# Binding the Rossmann domain of ketol-acid reductoisomerase

A loop tyrosine, flanked by leucines and a patch of charged side chains, marks this site on the N-terminal Rossmann domain of Helicobacter pylori ketol-acid reductoisomerase (KARI). The binder is a helical minibinder of 93 residues. Nothing here is measured: all structures and effects on binding are computed predictions.

Target: LPVYYDKDIDLGVIQSLQVGIIGYGAQGEAQALNLRDSKVKVRIGLYQGSLSVSKAKKEGFEVLGVKELVQQSDVIMALLPDELHKEVLEKEVIPFLKEGQIVGFAHGFSVHFNQVVLPKGVGAILVAPKGPGSALREEYLKNRGLYHLIAIEQESSKNNAKAVALSYAKAMGGGRMGVLKT

Starting binder: NLAKFIFSQLEDILFDLMYLHQKLLFKIQDAIEAGEDPKKTARDMAAANKLKSYLDILIDLLEKYEDTGDMKYAKQFLKYAKKFSKLYNKALQ

The predicted pose of the binder on its target:
């Protein structure tokens, strides 16, 4: 199993792409903040009326509806409660995906992927920090990072899914500790 | 199939040990930043580095098990996982 560190990963890969994060709970906030501090372009996708909209806007993020976010992103990180995950993916994400995009998950990769089918030509990746969002953010600010796990379940027709997963993990601080590809 | 099941169980153990290593390392680094006893923090860091060397061995053994299916690598993995756990528990004291 290869382990990657900052010196092994090209941060420019994720910096060149538009990232959309669906969800702004503890994990979504931490990832968005770390990515932005790493010079990654990030937008947030939330339902109209979500209590998280005001918080995301106060922290300086552009907030879109989920459909609009999907249509305007190269990489979509789905950080949804497990109970809503399948419904939101099937109704609000999958119908609007286009060839070349990548959809990512932070945990439960095999469970989530087995529950939904992504269109051919859309990448599917896992980027899983080994800790809660508070630790992910706190350690990043100290110039440290959590271990991250990555996996590639499906290739994108346009973007190198492995390079994107590694670069995303580096942007979150994972290359300081180690990024394990499973 | 049995080999895939065993691999996933060993992989879960590896991930748990990685998490323990990172928690210990953060505790040591916080103690260093706070200016705590430098002799103790040096010993603790040496233990954390040794734990990292055990993680590297575990990763190699898991790869060899995946490639071969030979149970000797799974047995060696469990042996080094126990060594990790013993050192980790000692380092917590």
């Amino acid at each position: 199993l290869p382990v990657y560190y900052d010196k092994d990963i090209d941060l420019g890969v994720i910096q060149s792409l538009q990232v959309g994060i669906i969800g702004y709970g503890a994990q979504g906030e931490a990832q968005a903040l770390n990515l932005r501090d790493s010079k990654v372009k990030v937008r947030i996708g939330l339902y109209q009326g979500s209590l998280s909209v005001s918080k995301a806007k106060k922290e300086g993020f552009e907030v879109l509806g989920v459909k609009e976010l999907v249509q305007q992103s190269d990489v979509i990180m789905a950080l949804l409660p497990d109970e809503l995950h399948k419904e939101v993916l099937e109704k609000e994400v999958i119908p609007f995906l286009k060839e070349g995009q990548i959809v990512g998950f932070a945990h439960g990769f095999s469970v989530h992927f087995n529950q939904v089918v992504l269109p051919k030509g859309v990448g599917a990746i896992l980027v899983a920090p080994k800790g809660p969002g508070s630790a992910l953010r706190e350690e990043y600010l100290k110039n440290r990072g959590l271990y991250h796990l990555i996996a590639i379940e499906q290739e994108s027709s346009k973007n190198n899914a492995k390079a994107v997963a590694l670069s995303y993990a580096k942007a979150m601080g994972g290359g300081r500790m180690g990024v394990l590809k499973t | 199939n049995l080999a895939k099941f065993i691999f996933s169980q060993l992989e879960d153990i590896l991930f748990d040990l990685m998490y323990l290593h990172q928690k210990l390392l953060f505790k040591i680094q916080d103690a260093i930043e706070a200016g705590e006893d430098p002799k103790k923090t040096a010993r603790d860091m040496a233990a954390a580095n040794k734990l990292k060397s055990y993680l590297d061995i575990l990763i190699d053994l898991l790869e060899k098990y995946e490639d071969t299916g030979d149970m000797k690598y799974a047995k060696q993995f469990l042996k080094y996982a126990k060594k990790f756990s013993k050192l980790y528990n000692k380092a917590l004291q």

Each variant is made from the reference, the best design so far, and compared with it.

## Helix 1 and the target's loops

Binder F26 lies against target E139, R144, L146 and M177, and binder Q29 hydrogen-bonds to R144. Which way does predicted binding move with F26Y and Q29E?

Sharply downward. Y26 hydrogen-bonds to the target's G145 backbone but loses L146, while E29 forms a salt bridge with R144. The added hydroxyl may unseat the ring, though the mutations are not separated.

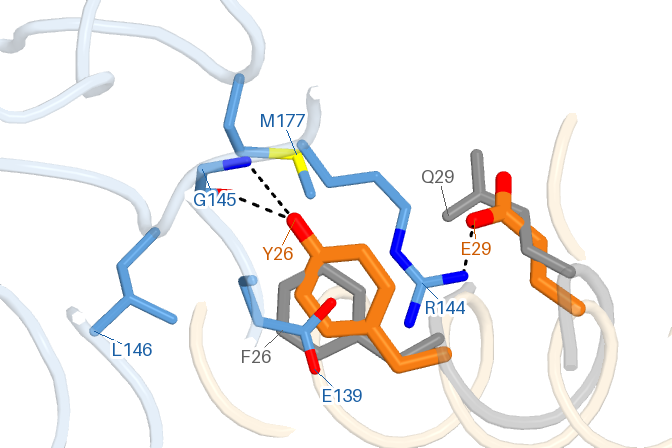
F26Y and Q29E near target E139, R144, G145 and L146, with old side chains gray, new ones orange and target residues blue. These views use one predicted model apiece and draw its polar contacts as dashes; the discussion ignores those that don't recur across predictions.

Binder F15 touches target L149, L180 and T182, and binder L25 touches target M177. Should F15H with L25I be avoided?

Not necessarily; the pair is predicted to be about neutral, and the reference stays. H15 meets target K130 and L149, and I25 keeps M177, suggesting that neither original side chain is essential.

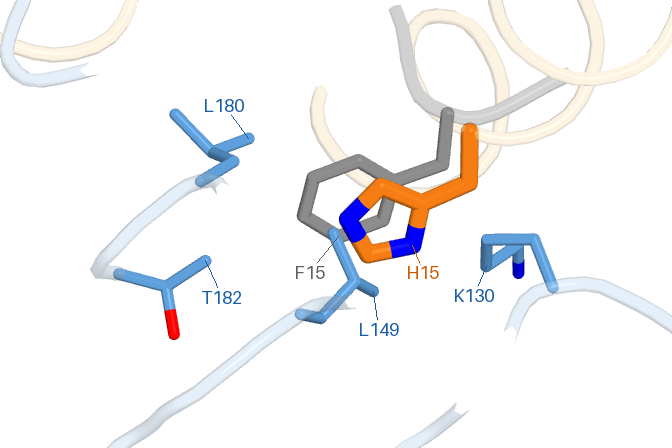
F15H beside target K130, L149, L180 and T182.

Binder M18 rests on target Y147 and L180. Binder Q22 hydrogen-bonds to the target backbone at K130 and Y147 and touches L146, Y147 and M177. Do M18L and Q22T make a weaker binder in the model?

Yes, a far weaker one. It cannot be placed reliably on the target, so there are no new contacts to explain the loss.

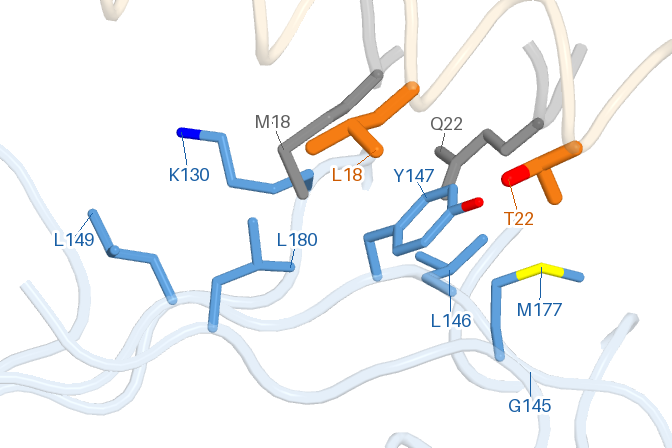
Q22T and M18L with target K130, L146, Y147, M177 and L180.

Binder D30 forms salt bridges with target K142 and R144. What does D30N do to predicted affinity?

It reduces it greatly. N30 only grazes those residues, and binder F26 loses target R144 and M177. Asparagine is close to aspartate in size but neutral, so the negative charge probably matters here. A new salt bridge from binder E33 to K142 does not compensate.

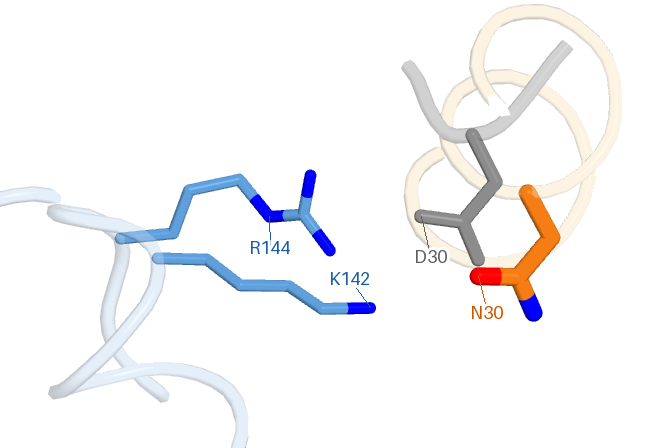
D30N beside target K142 and R144.

## Helices 2 and 3 and the target's N-terminus

Binder Y19 touches target K130, binder Q22 bonds to the target's loop backbone, and binder L62 touches target L1. Is the target expected to be bound less tightly after Y19R, Q22V and L62W?

Yes, far less tightly, with no dependable binding geometry. Like threonine, valine at position 22 branches at the beta carbon, which may suit this helix poorly, but either accompanying mutation could be responsible.

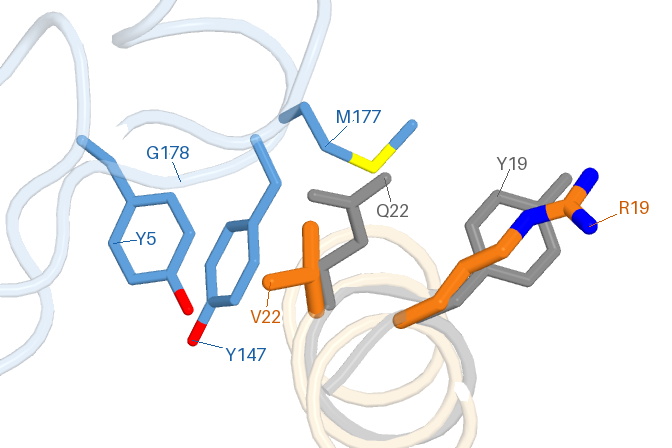
Q22V and Y19R near target Y5, Y147 and M177, with the old binder laid onto the new pose.

Binder L62 leans on target L1, which binder E63 and E66 only brush. Would L62A, E63S and E66K hurt the modelled grip?

No, they improve it, and this variant becomes the reference. S63 hydrogen-bonds to the L1 backbone and binder F7 gains contact with L1, while A62 hardly reaches it and K66 has no stable partner. Smaller side chains and less negative charge may let this end of the target settle in, but credit belongs to the group.

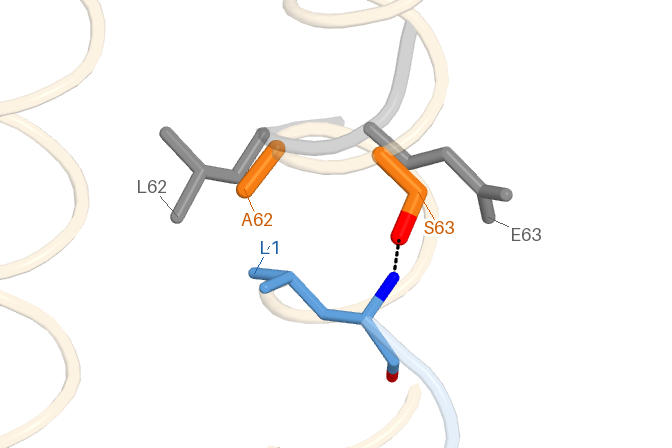
E63S and L62A beside target L1.

Binder L92, in helix 3, makes no lasting target contact. In which direction does L92T shift predicted binding?

Neither way to speak of, and it is not kept. T92 also stays clear of the target, which probably explains the tolerance.

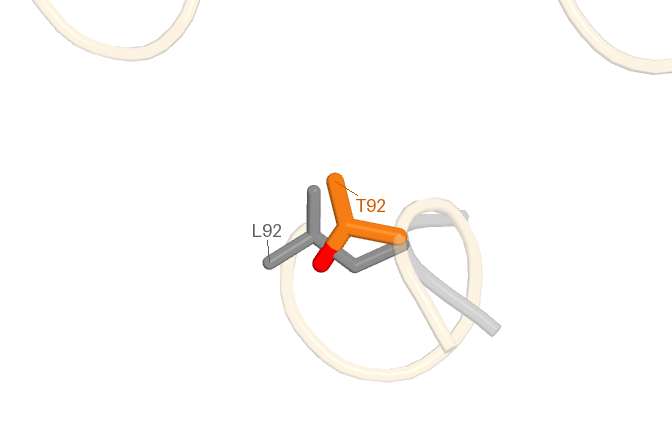
L92T, with no target residue close enough to draw.

## The face toward the target's strands

Binder F15 covers target L149, L180 and T182, binder L25 meets target M177, and binder K52 hydrogen-bonds to target Y5. Should the combination F15W, L25I and K52I be avoided?

Yes, predicted binding drops steeply. W15 spreads across target K130, Y147, H148, L149 and L180, but I25 scarcely reaches M177, I52 loses Y5, and binder D30 loses its bridge to target K142. The bulky ring may shift the helix, or the lost hydrogen bond may matter. Broader contact at one position need not improve the whole interface.

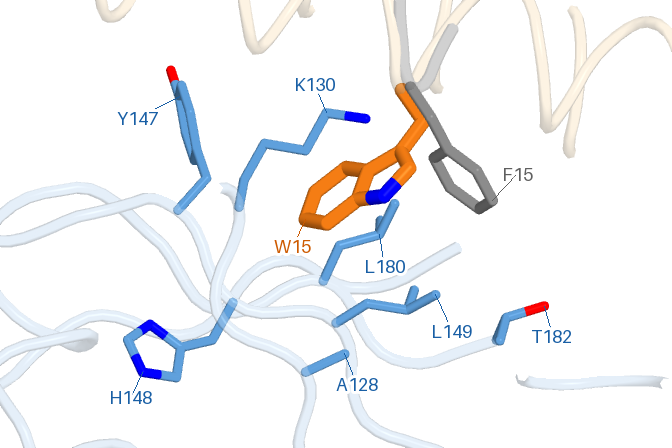
F15W among target K130, Y147, H148, L149 and L180.

The reference still has F15 against target L149, L180 and T182, and Q22 bonded to the target backbone at K130 and Y147. Do F15G and Q22S make a weaker binder in the model?

A stronger one, in fact, and it becomes the reference. G15 just skims target K130, and S22 touches Y147 without the backbone bonds. Binder E11 now reaches L149 and hydrogen-bonds to T182. Removing bulk may seat helix 1 better, although neither mutation is tested alone.

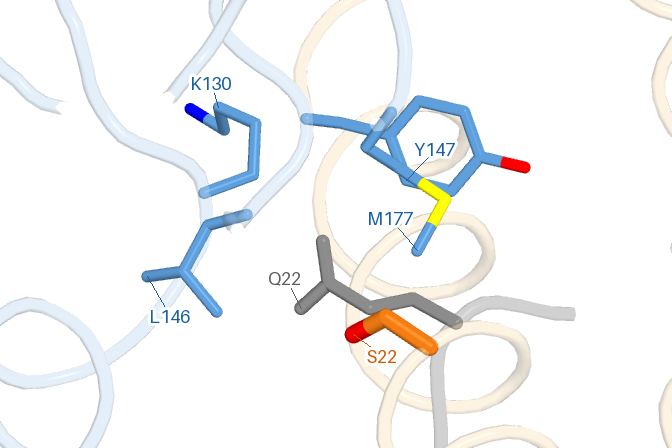
Q22S with target K130, L146, Y147 and M177.

Binder E11 touches target L149 and T182, hydrogen-bonding to the latter. What does E11I do to computed affinity?

It raises it slightly, and the mutation joins the reference. I11 keeps only a packing contact with T182. The contacts do not explain the gain; perhaps isoleucine costs less to shield from water than a carboxylate.

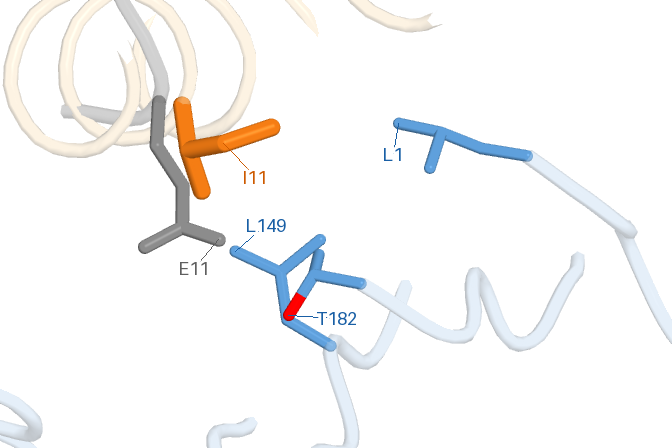
E11I near target L1, L149 and T182.

Binder M18 rests on target Y147 and L180, binder H21 touches and hydrogen-bonds to Y147, and binder S63 bonds to the target's L1 backbone. Is the target predicted to be held less tightly after M18V, H21Y and S63F?

Yes, less tightly. V18 loses L180, Y21 gives up Y147, and F63 trades the backbone bond for contact with target P2, L180 and T182. Binder S22 and L55 also leave Y147, so poorer coverage of that tyrosine is a plausible cause.

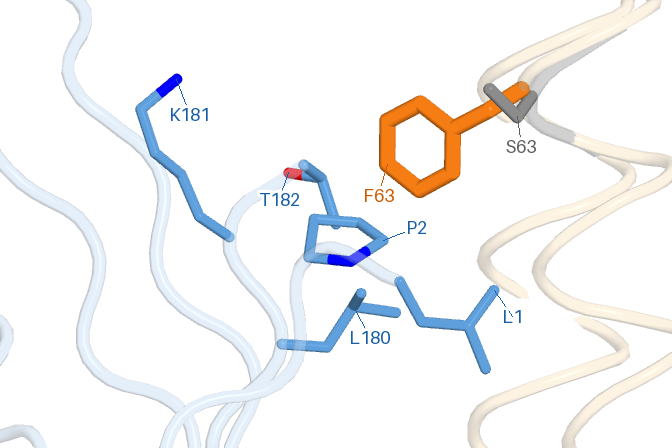
S63F near target L1, P2, L180 and T182.

## The periphery and the middle of helix 1

Binder loop residues N1 and G69 have no regular partner on the target. Would N1S and G69K hurt the grip?

No, binding is expected to hold steady, and the reference is unchanged. Neither new side chain engages the target, which is the likely reason.

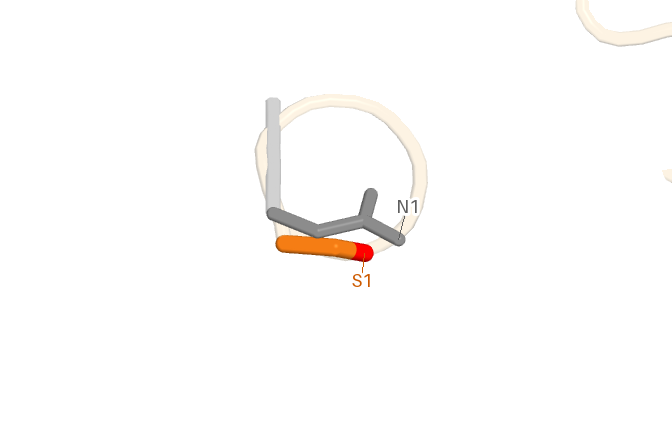
N1S, with no target residue near enough to show.

Binder L2 is off the interface, binder M18 touches target Y147 and L180, and binder Q29 hydrogen-bonds to target R144. Which way does predicted binding go with L2I, M18L and Q29E?

It stays about level, and none is carried forward. I2 remains unengaged, L18 keeps Y147 alone, and E29 forms a salt bridge with R144. This tolerance points to F26Y and Q22T as the likelier causes of the earlier losses with Q29E and M18L, though the reference has since changed.

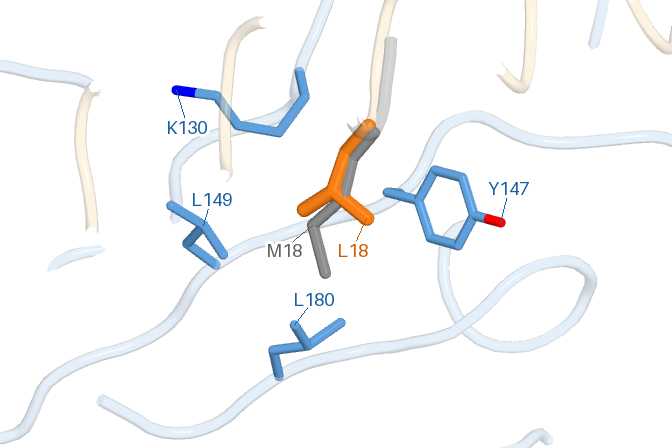
M18L with target K130, Y147, L149 and L180.

Binder M18 lies on target Y147 and L180, binder L14 grazes L180, and binder K66 brushes target L1 and T182. Should L14V, M18I and K66M together be avoided?

Yes, computed binding falls a long way, and no reliable complex emerges. Both variants with a beta-branched residue at position 18 fare poorly, hinting that shape matters there, but both carry other mutations.

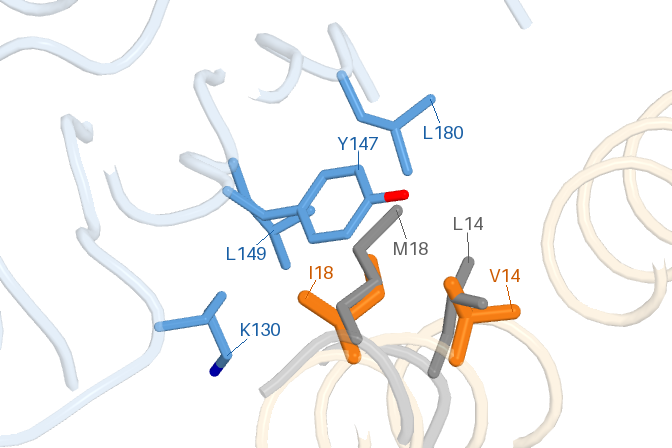
M18I and L14V near target Y147, L149 and L180.

Binder L58 and K75 make no sustained contact with the target. Do L58M and K75R make a weaker binder?

Just a roughly equivalent one, by prediction, so the reference stands. Both swaps are conservative and remain off the interface, which probably accounts for this.

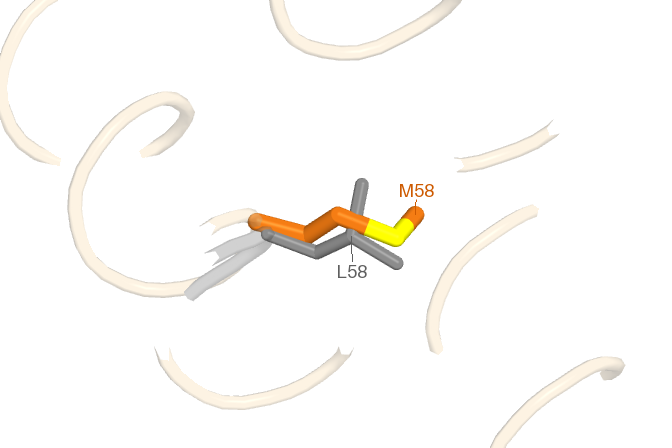
L58M, with no target residue within drawing range.

Binder G15 skims target K130, binder M18 meets target Y147 and L180, and binder F26 lies against target E139, R144, L146 and M177. What do G15F, M18S and F26Q do to predicted affinity?

They reduce it greatly, leaving the binder's placement uncertain. Making two hydrophobic contact residues polar is a likely cause, and the bulk restored at position 15 may contribute.

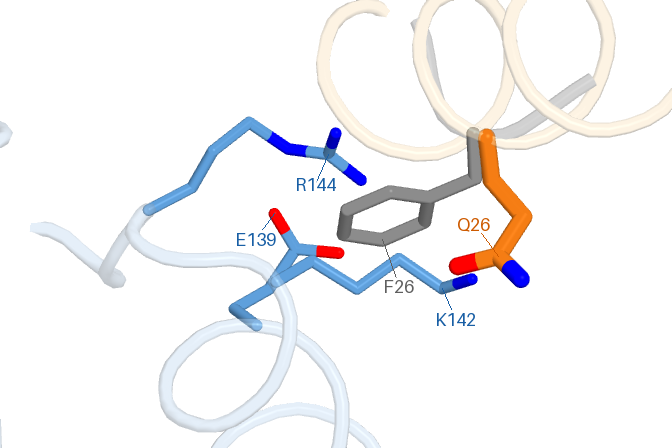
F26Q near target E139, K142 and R144, with the old binder superimposed on the new pose.

## The whole interface

The best design carries E11I, F15G, Q22S, L62A, E63S and E66K. It is predicted to bind far better than the start, with a confidently modelled interface.

Final binder: NLAKFIFSQLIDILGDLMYLHSKLLFKIQDAIEAGEDPKKTARDMAAANKLKSYLDILIDLASKYKDTGDMKYAKQFLKYAKKFSKLYNKALQ

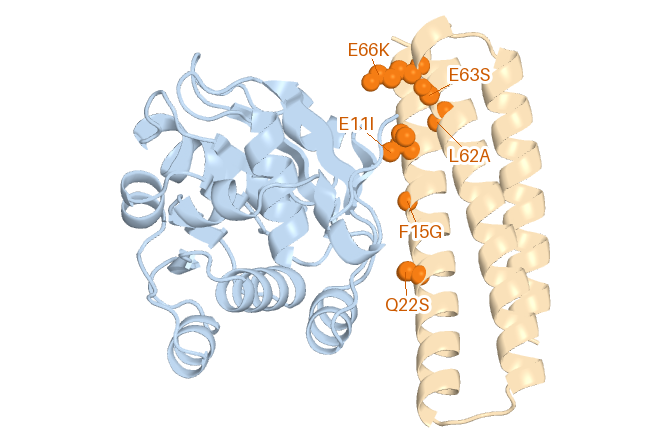
The final complex, with the target pale blue, the binder pale orange and side chains that differ from the start as orange spheres.

The predictions favor a binder that surrounds target Y147, here with M18, H21, S22 and L55, while binder Y19 covers the target's K130 to P132 loop. Further along helix 1, they favor phenylalanine at 26 and a negative charge at 30, facing target K142 and R144. The case for that charge is the clearest, since it rests on a single mutation. Position 29 accepts glutamine or glutamate, and position 18 suits methionine and can tolerate leucine.

Small residues are favored as a pair at binder positions 15 and 22, and isoleucine has a slight edge over glutamate at 11. Near target L1, the preferred set is binder A62, S63 and K66, with the serine bonding to the target backbone.

The predictions argue against neutralizing binder position 30. Less certainly, because these mutations come in groups, they disfavor beta-branching at 18 or 22, serine at 18, tryptophan at 15, tyrosine or glutamine at 26, and large aromatics in place of the hydrogen-bonding residues at 21 and 63.